An aspartate in a surface loop is the landmark of this site, offering a binder both a negative charge and a stretch of backbone for hydrogen bonding. It belongs to the target, a DUF7793 domain-containing protein from a Flavobacteriales bacterium, and the binder is a nanobody. Every structure and outcome here is computed, and none rests on measurement.

Target sequence: MAPGETIEVRLAVLQLRADGIVEIRFKPGLTTDVAGVQEVVTARRRICGSGPRRVMVVLAPDVDFELGTTTTDTAPMVADRTVAEATVATTALNEKLARMYYDYIRHPFPTSVHTSEAEAVAWLLQQT

Starting nanobody: QVQLQESGGGLVQAGGSLRLSCAASGNTSIIKSSGWYRQAPGKEREFVAGIYALDITDYADSVKGRFTISRDNAKNTVYLQMNSLKPEDTAVYYCAVSRRKYTLLPGNVAYWGQGTQVTVSS

Computed backbone of the complex, before any changes:
Amino acid sequence: MAPGETIEVRLAVLQLRADGIVEIRFKPGLTTDVAGVQEVVTARRRICGSGPRRVMVVLAPDVDFELGTTTTDTAPMVADRTVAEATVATTALNEKLARMYYDYIRHPFPTSVHTSEAEAVAWLLQQT
Amino acid sequence: QVQLQESGGGLVQAGGSLRLSCAASGNTSIIKSSGWYRQAPGKEREFVAGIYALDITDYADSVKGRFTISRDNAKNTVYLQMNSLKPEDTAVYYCAVSRRKYTLLPGNVAYWGQGTQVTVSS
């Protein structure tokens, strides 16, 4: 897909940035469920193209989760399209939740948790 | 509808301890997360501590290591143990509850308590 192109799904807006990072920005006010995450994964595979891409996931400050979404392993579905993945969590609680997720679900690519988008972008651009 | 009643506030010397309680009554089954905010005179209300699904807890940096949040689900009561109190902890403390499992942002608070005064003298 071309830089600047977006895909909108129920839970998130995905964008291919000019720097080649795939940004997945979760919408506020929603509860993340398994079906919604599967829709995001499908869109992620499309926007990465033949990839792989560096991926930045931006959590909404008020993100919430249904049972099953914190234990669903989607990494195998995106591993061939991912160089590295960073999660941006702007609240201390979301940072803790993201770190717990990555501890529980081991990914076959580097992952990191950041409290700002700028730090996430910097980290991602260092990944090869 | 949910009613929240705070108790345990008061006057204490620096270095002392207090334990706040927040008892919930009414339709308490809607409560998915609980916590404490505080407001000092002339300042905005600020997050202090939260307890969420799976007994996950979170604290403001200013209180980490000194304050402990806990709950007793049988009594529908949330507690804030406050140790090593400092004059800057002086505030009205508010109980807050949310219908959301993992967020207590002010916009997600469904019910607030009336507040209990904590005063820490030097």

Numbering runs sequentially along each chain, with no antibody scheme. The aspartate is target Asp64. From the binder's third binding loop, CDR3, Arg100 forms a salt bridge with it, while Lys101 and Tyr102 hydrogen-bond to it through their backbones. The second loop, CDR2, lies against a target helix bearing Leu93, Lys96 and Met100. Each mutant is made from, and compared with, the best design so far, called the parent.

With Arg100Pro, the binder may well bind the target less avidly. In the parent, this arginine supplements its salt bridge with hydrogen bonds to the backbone of target Leu30 and Asp62. Proline can supply none of these and also constrains the loop. The mutant cannot be placed reliably on the target, so either explanation remains an inference. Arginine stays.

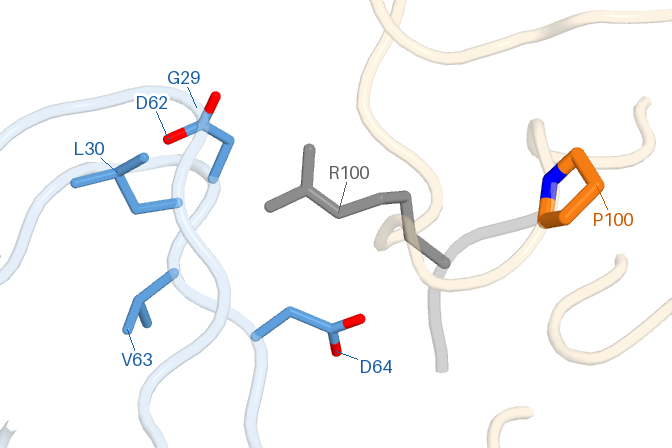
Arg100Pro laid onto the parent's pose near target Leu30, Asp62 and Asp64, with the old side chain gray, the new one orange and target residues blue. Dashes in these pictures mark polar contacts in a single prediction; only those that persist from model to model count as bonds in the text.

Taken on its own, Lys101Arg is predicted to favor binding strongly. The backbone hydrogen bond to target Asp64 persists, and the new side chain also rests against target Leu67. Arginine keeps the positive charge but reaches farther and ends in a flat group, which probably helps it cover the leucine. This mutant becomes the parent.

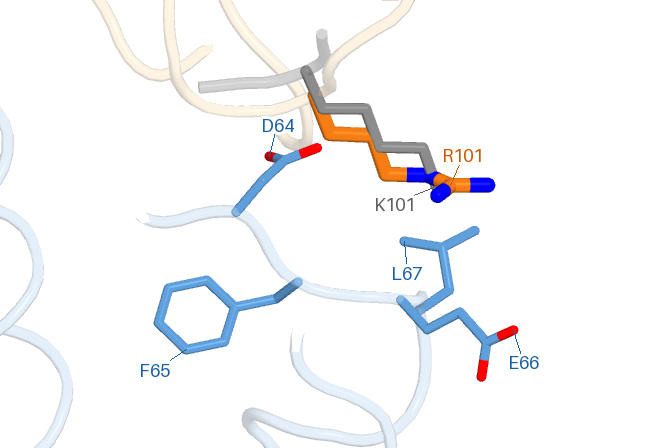
Lys101Arg beside target Asp64, Phe65, Glu66 and Leu67.

Arg100His, when placed in the parent, shifts predicted binding unfavorably. In this parent, Arg100 lies against target Gly29 and Asp64 and hydrogen-bonds to the backbone of Gly29 and Asp62. Histidine touches Asp64 and forms a hydrogen bond with it, but gives up the other contacts. Its shorter reach and usual lack of charge may both matter, and the change is dropped.

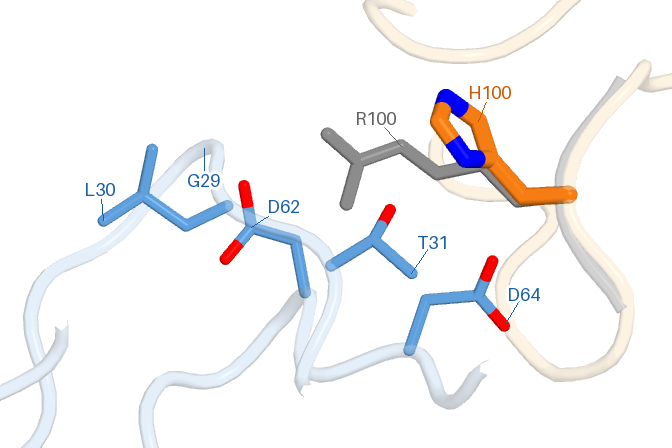
Arg100His with target Gly29, Asp62 and Asp64.

With Tyr102Leu, the binder is expected to bind far less avidly. The tyrosine ring sits against target Phe65 and Leu97, where the loop and helix come together, whereas the leucine mutant has no dependable modelled position. Hydrophobic character alone seems insufficient here, perhaps because a branched side chain cannot replace a broad ring. The parent keeps tyrosine.

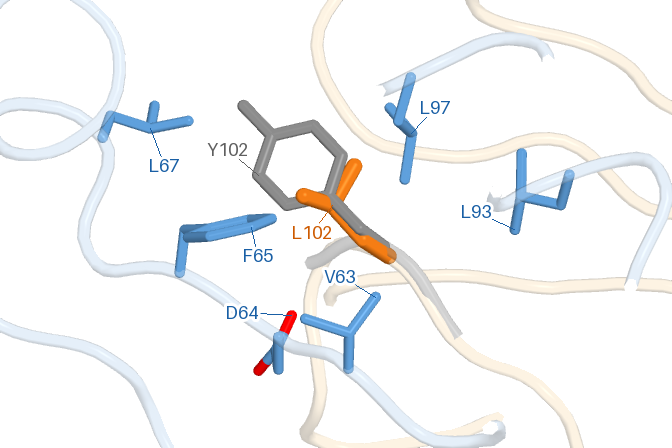
Tyr102Leu among target Asp64, Phe65, Leu67 and Leu97.

By itself, Tyr52Asp appears in the prediction to disfavor binding sharply. This CDR2 tyrosine leans on Leu93 of the target helix. Aspartate would remove that cover and put a charge beside a nonpolar side chain, a plausible cost, although the mutant's placement is too uncertain to confirm it. The change is discarded.

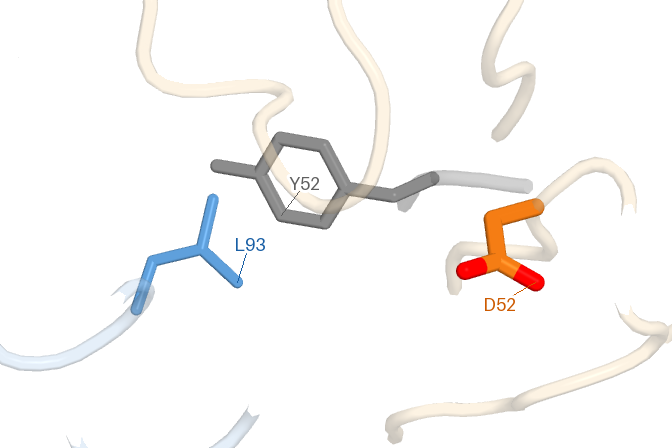
Tyr52Asp next to target Leu93.

Introducing Leu105Gly into the parent moves predicted binding steeply downward. Binder Leu105, in CDR3, nestles against target Pro61 and Asp62. Glycine has no side chain to fill that space and makes a loop more flexible. Either effect could contribute, but no trustworthy arrangement of the mutant complex emerges. Leucine is retained.

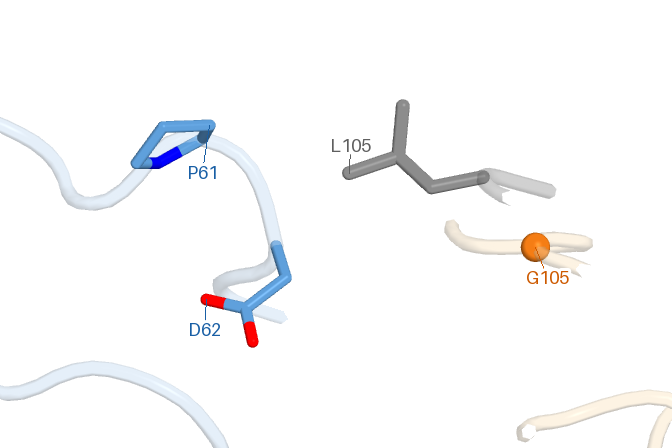
Leu105Gly beside target Pro61 and Asp62.

With Arg100Lys, the binder is predicted to hold the target more avidly. Lysine keeps the contact with target Asp64 and the hydrogen bond to the Gly29 backbone, while losing the packing against Gly29 and the bond to Asp62. These contacts do not explain the gain. Set beside proline and histidine, however, the result suggests that a long, flexible, positive side chain suits this acidic loop. Lys100 is carried forward with Arg101.

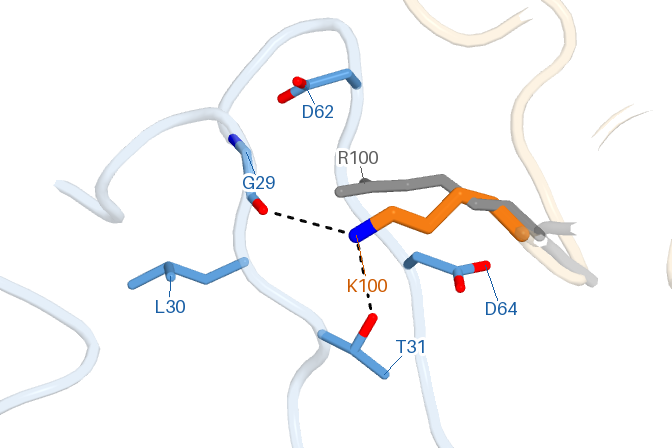
Arg100Lys with target Gly29, Asp62 and Asp64.

Taken alone, Tyr102Trp appears binding-neutral in the prediction. Tryptophan preserves the backbone bond to target Asp64 and the contacts with Phe65 and Leu97. It adds packing against Asp64 and Leu67, along with a hydrogen bond to the Phe65 backbone. A richer set of contacts need not make a better design, and the cost of fitting the larger ring may cancel the benefit. The parent is unchanged.

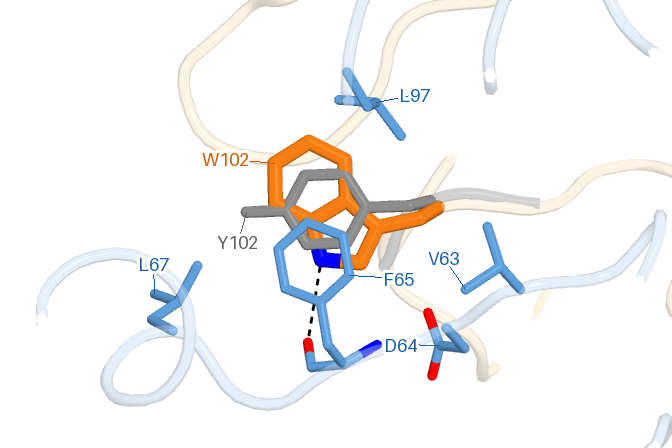
Tyr102Trp among target Asp64, Phe65, Leu67 and Leu97.

Tyr102Ser, placed in the same parent, shifts computed binding very unfavorably. Serine is small and polar, with little to offer target Phe65 and Leu97 in place of the ring, and the mutant finds no well-defined seat on the target. Its backbone could in principle still bond to Asp64, so the missing side-chain surface is the likelier cause. Tyrosine stays.

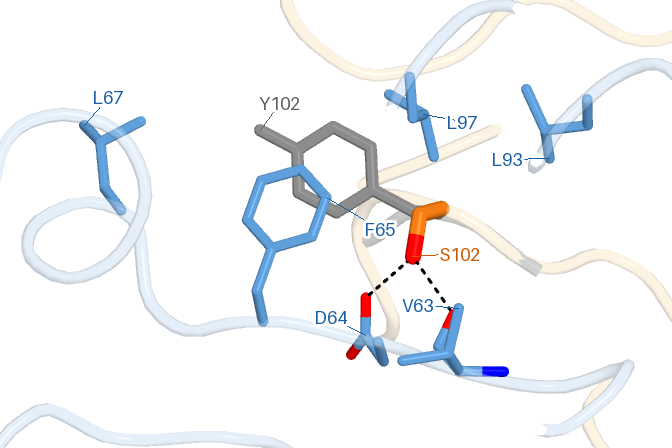
Tyr102Ser with target Asp64, Phe65, Leu93 and Leu97.

With Asp58Leu, the modelled binder binds more avidly. The CDR2 aspartate lies against target Leu93, and leucine keeps that contact while extending to Ala92. Both helix residues are nonpolar, so leucine probably matches them better than a carboxylate, which is costly to withdraw from water. Leu58 joins the parent.

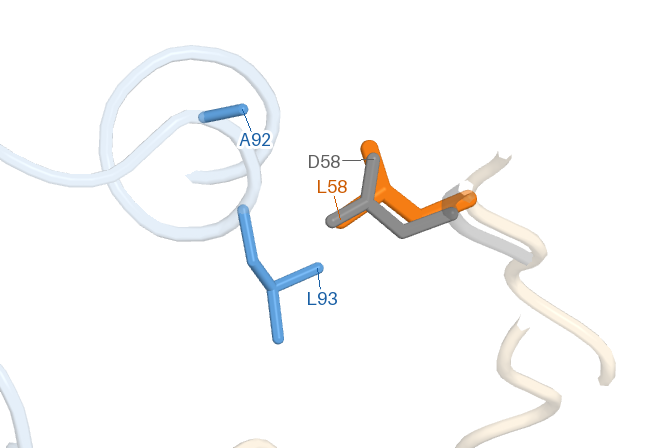
Asp58Leu against target Ala92 and Leu93.

On its own, Arg101Glu is predicted to disfavor binding. Glutamate retains both the backbone bond to target Asp64 and the contact with Leu67, and binder Ile56 even gains a contact with target Leu97. Charge offers a better explanation than contacts do: a negative side chain now sits near target Asp64 and Glu66, which may repel it. Arginine is kept.

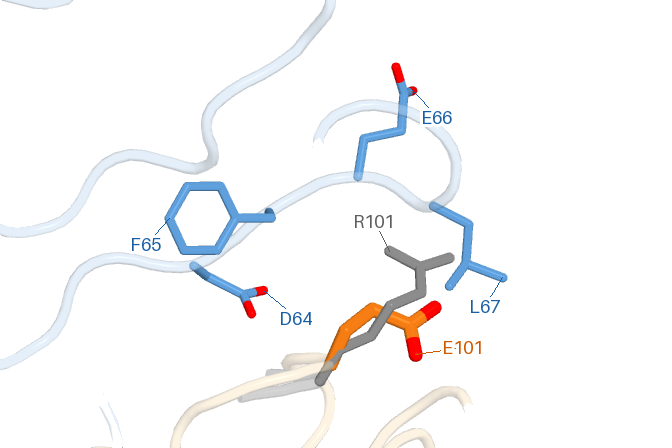
Arg101Glu beside target Asp64, Phe65, Glu66 and Leu67.

Tyr102Trp, now placed in the parent carrying Leu58, shifts predicted binding unfavorably. As before, it keeps tyrosine's contacts, adds packing against target Asp64 and Leu67, and bonds to the Phe65 backbone. Nothing in these contacts explains why a previously neutral change now costs something, but it shows that an outcome can depend on the parent. The change is not adopted.

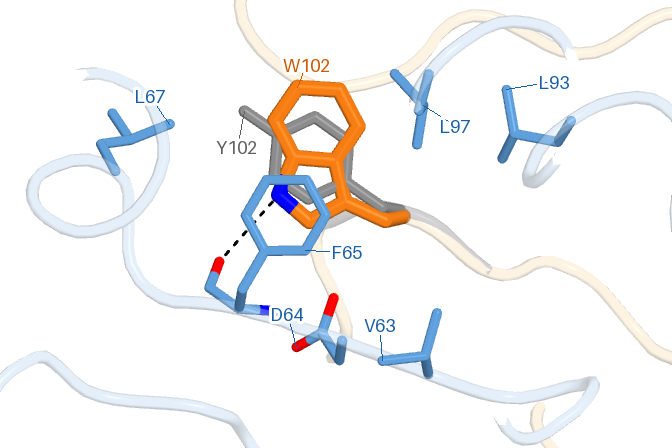
Tyr102Trp with target Asp64, Phe65, Leu67, Leu93 and Leu97.

With Thr103Arg, the binder is expected to bind much less avidly. The CDR3 threonine rests on target Asp62. Arginine does too, and also reaches Val63 and hydrogen-bonds to the Pro61 backbone. Elsewhere, though, binder Leu58 leaves target Leu93, binder Lys100 loses its bond to target Gly29, and binder Leu105 leaves target Pro61. The bulky side chain seems to win local contacts by unsettling the wider interface, and threonine remains.

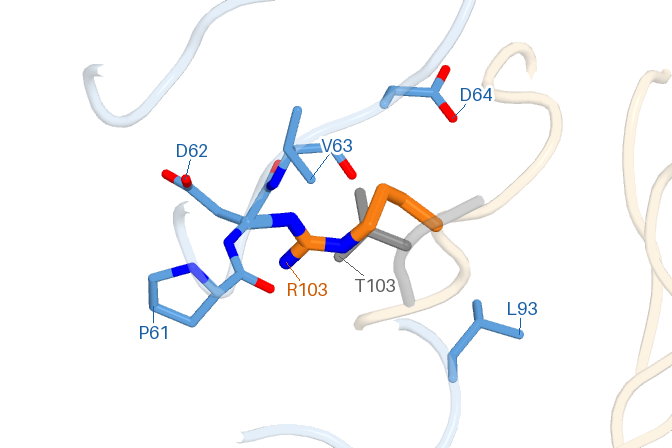
Thr103Arg near target Pro61, Asp62, Val63 and Asp64.

Taken on its own, Tyr102Phe appears to favor binding in the model. Phenylalanine keeps the backbone bond to target Asp64 and the packing against Phe65 and Leu97, and now meets Leu67 as well. Binder Ile56 also gains a contact with target Lys96. Removing the hydroxyl may let the ring settle more comfortably among nonpolar neighbors without tryptophan's bulk. This mutant becomes the parent.

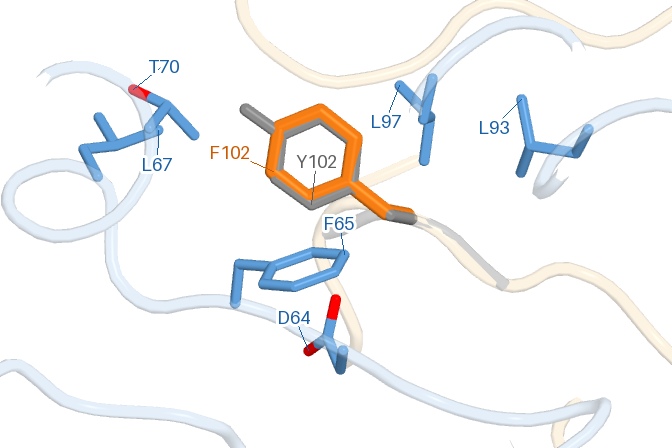
Tyr102Phe among target Phe65, Leu67, Thr70 and Leu97.

Phe102Asn, when placed in that parent, brings a large unfavorable shift in predicted binding. Asparagine keeps the backbone bond to target Asp64, adds a side-chain bond to it and still touches Leu97. It loses Phe65 and Leu67, however, and binder Leu54 also parts from target Leu67. The added polar bond apparently cannot repay the lost hydrophobic packing. Phenylalanine stays.

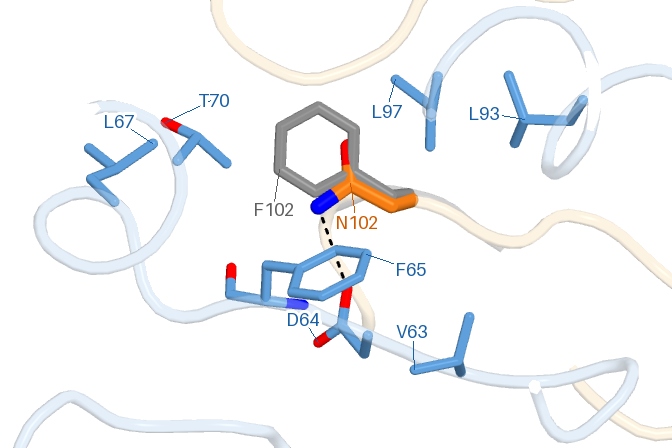
Phe102Asn with target Asp64, Phe65, Leu67 and Leu97.

With Leu58Tyr, the binder is predicted to bind far less avidly. Both side chains lie against target Ala92 and Leu93, so the contacts leave the drop unexplained. The rigid, hydroxyl-tipped ring may simply fit this part of the helix less well than leucine, which is retained.

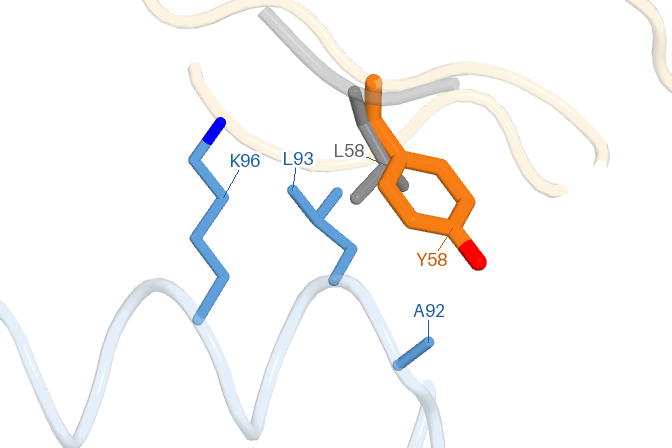
Leu58Tyr beside target Ala92, Leu93 and Lys96.

By itself, Asn108Tyr is computed to disfavor binding strongly. The CDR3 asparagine only grazes target Asp62, whereas tyrosine presses against it and forms a hydrogen bond. These gains do not account for the outcome, though a large ring at the edge of the interface could disturb the loop's preferred shape. The parent keeps asparagine.

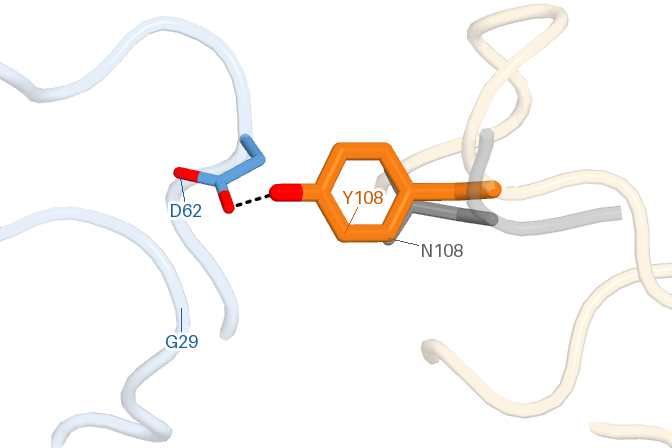
Asn108Tyr near target Gly29 and Asp62.

The best design overall is Asp58Leu/Arg100Lys/Lys101Arg/Tyr102Phe. It is predicted to bind far better than the starting nanobody, and its interface is modelled with confidence.

Final sequence: QVQLQESGGGLVQAGGSLRLSCAASGNTSIIKSSGWYRQAPGKEREFVAGIYALDITLYADSVKGRFTISRDNAKNTVYLQMNSLKPEDTAVYYCAVSRKRFTLLPGNVAYWGQGTQVTVSS

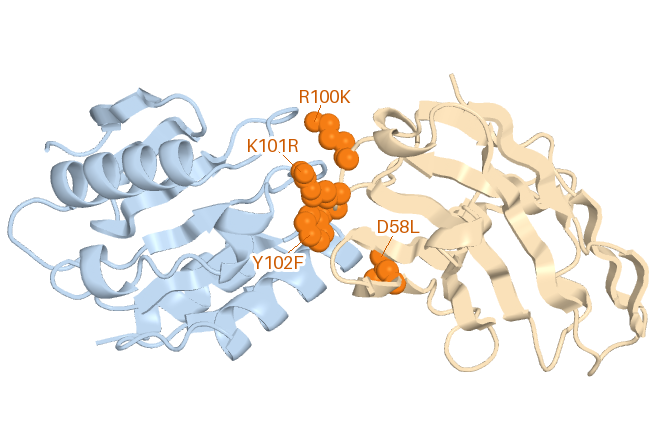
The whole final complex, with the target pale blue, the binder pale orange and the side chains of Asp58Leu/Arg100Lys/Lys101Arg/Tyr102Phe as orange spheres.

The predictions favor a binder that holds the target's acidic loop while covering the nonpolar surface beside it. Binder positions 101 and 102 form the center, bonding through their backbones to target Asp64. Position 101 does best with arginine, which brings positive charge and reaches target Leu67. Position 102 calls for an aromatic ring, preferably phenylalanine, against target Phe65, Leu67 and Leu97. At binder position 100, lysine is favored, although in the final model it only rests against Asp64. The binder's compact Thr103 and hydrophobic Leu105 cover the target loop at Pro61 and Asp62.

In CDR2, the predictions favor leucine at position 58 against target Ala92 and Leu93, with binder Tyr52 also on Leu93. The binder's Leu54, Ile56 and Thr57 backbone complete the interface, though their preferences are untested. The changes to avoid are negative charge at binder positions 52, 58 and 101, proline or histidine at 100, loss of the ring at 102 or the side chain at 105, and added bulk at 58, 103 or 108, even where it brings a new hydrogen bond.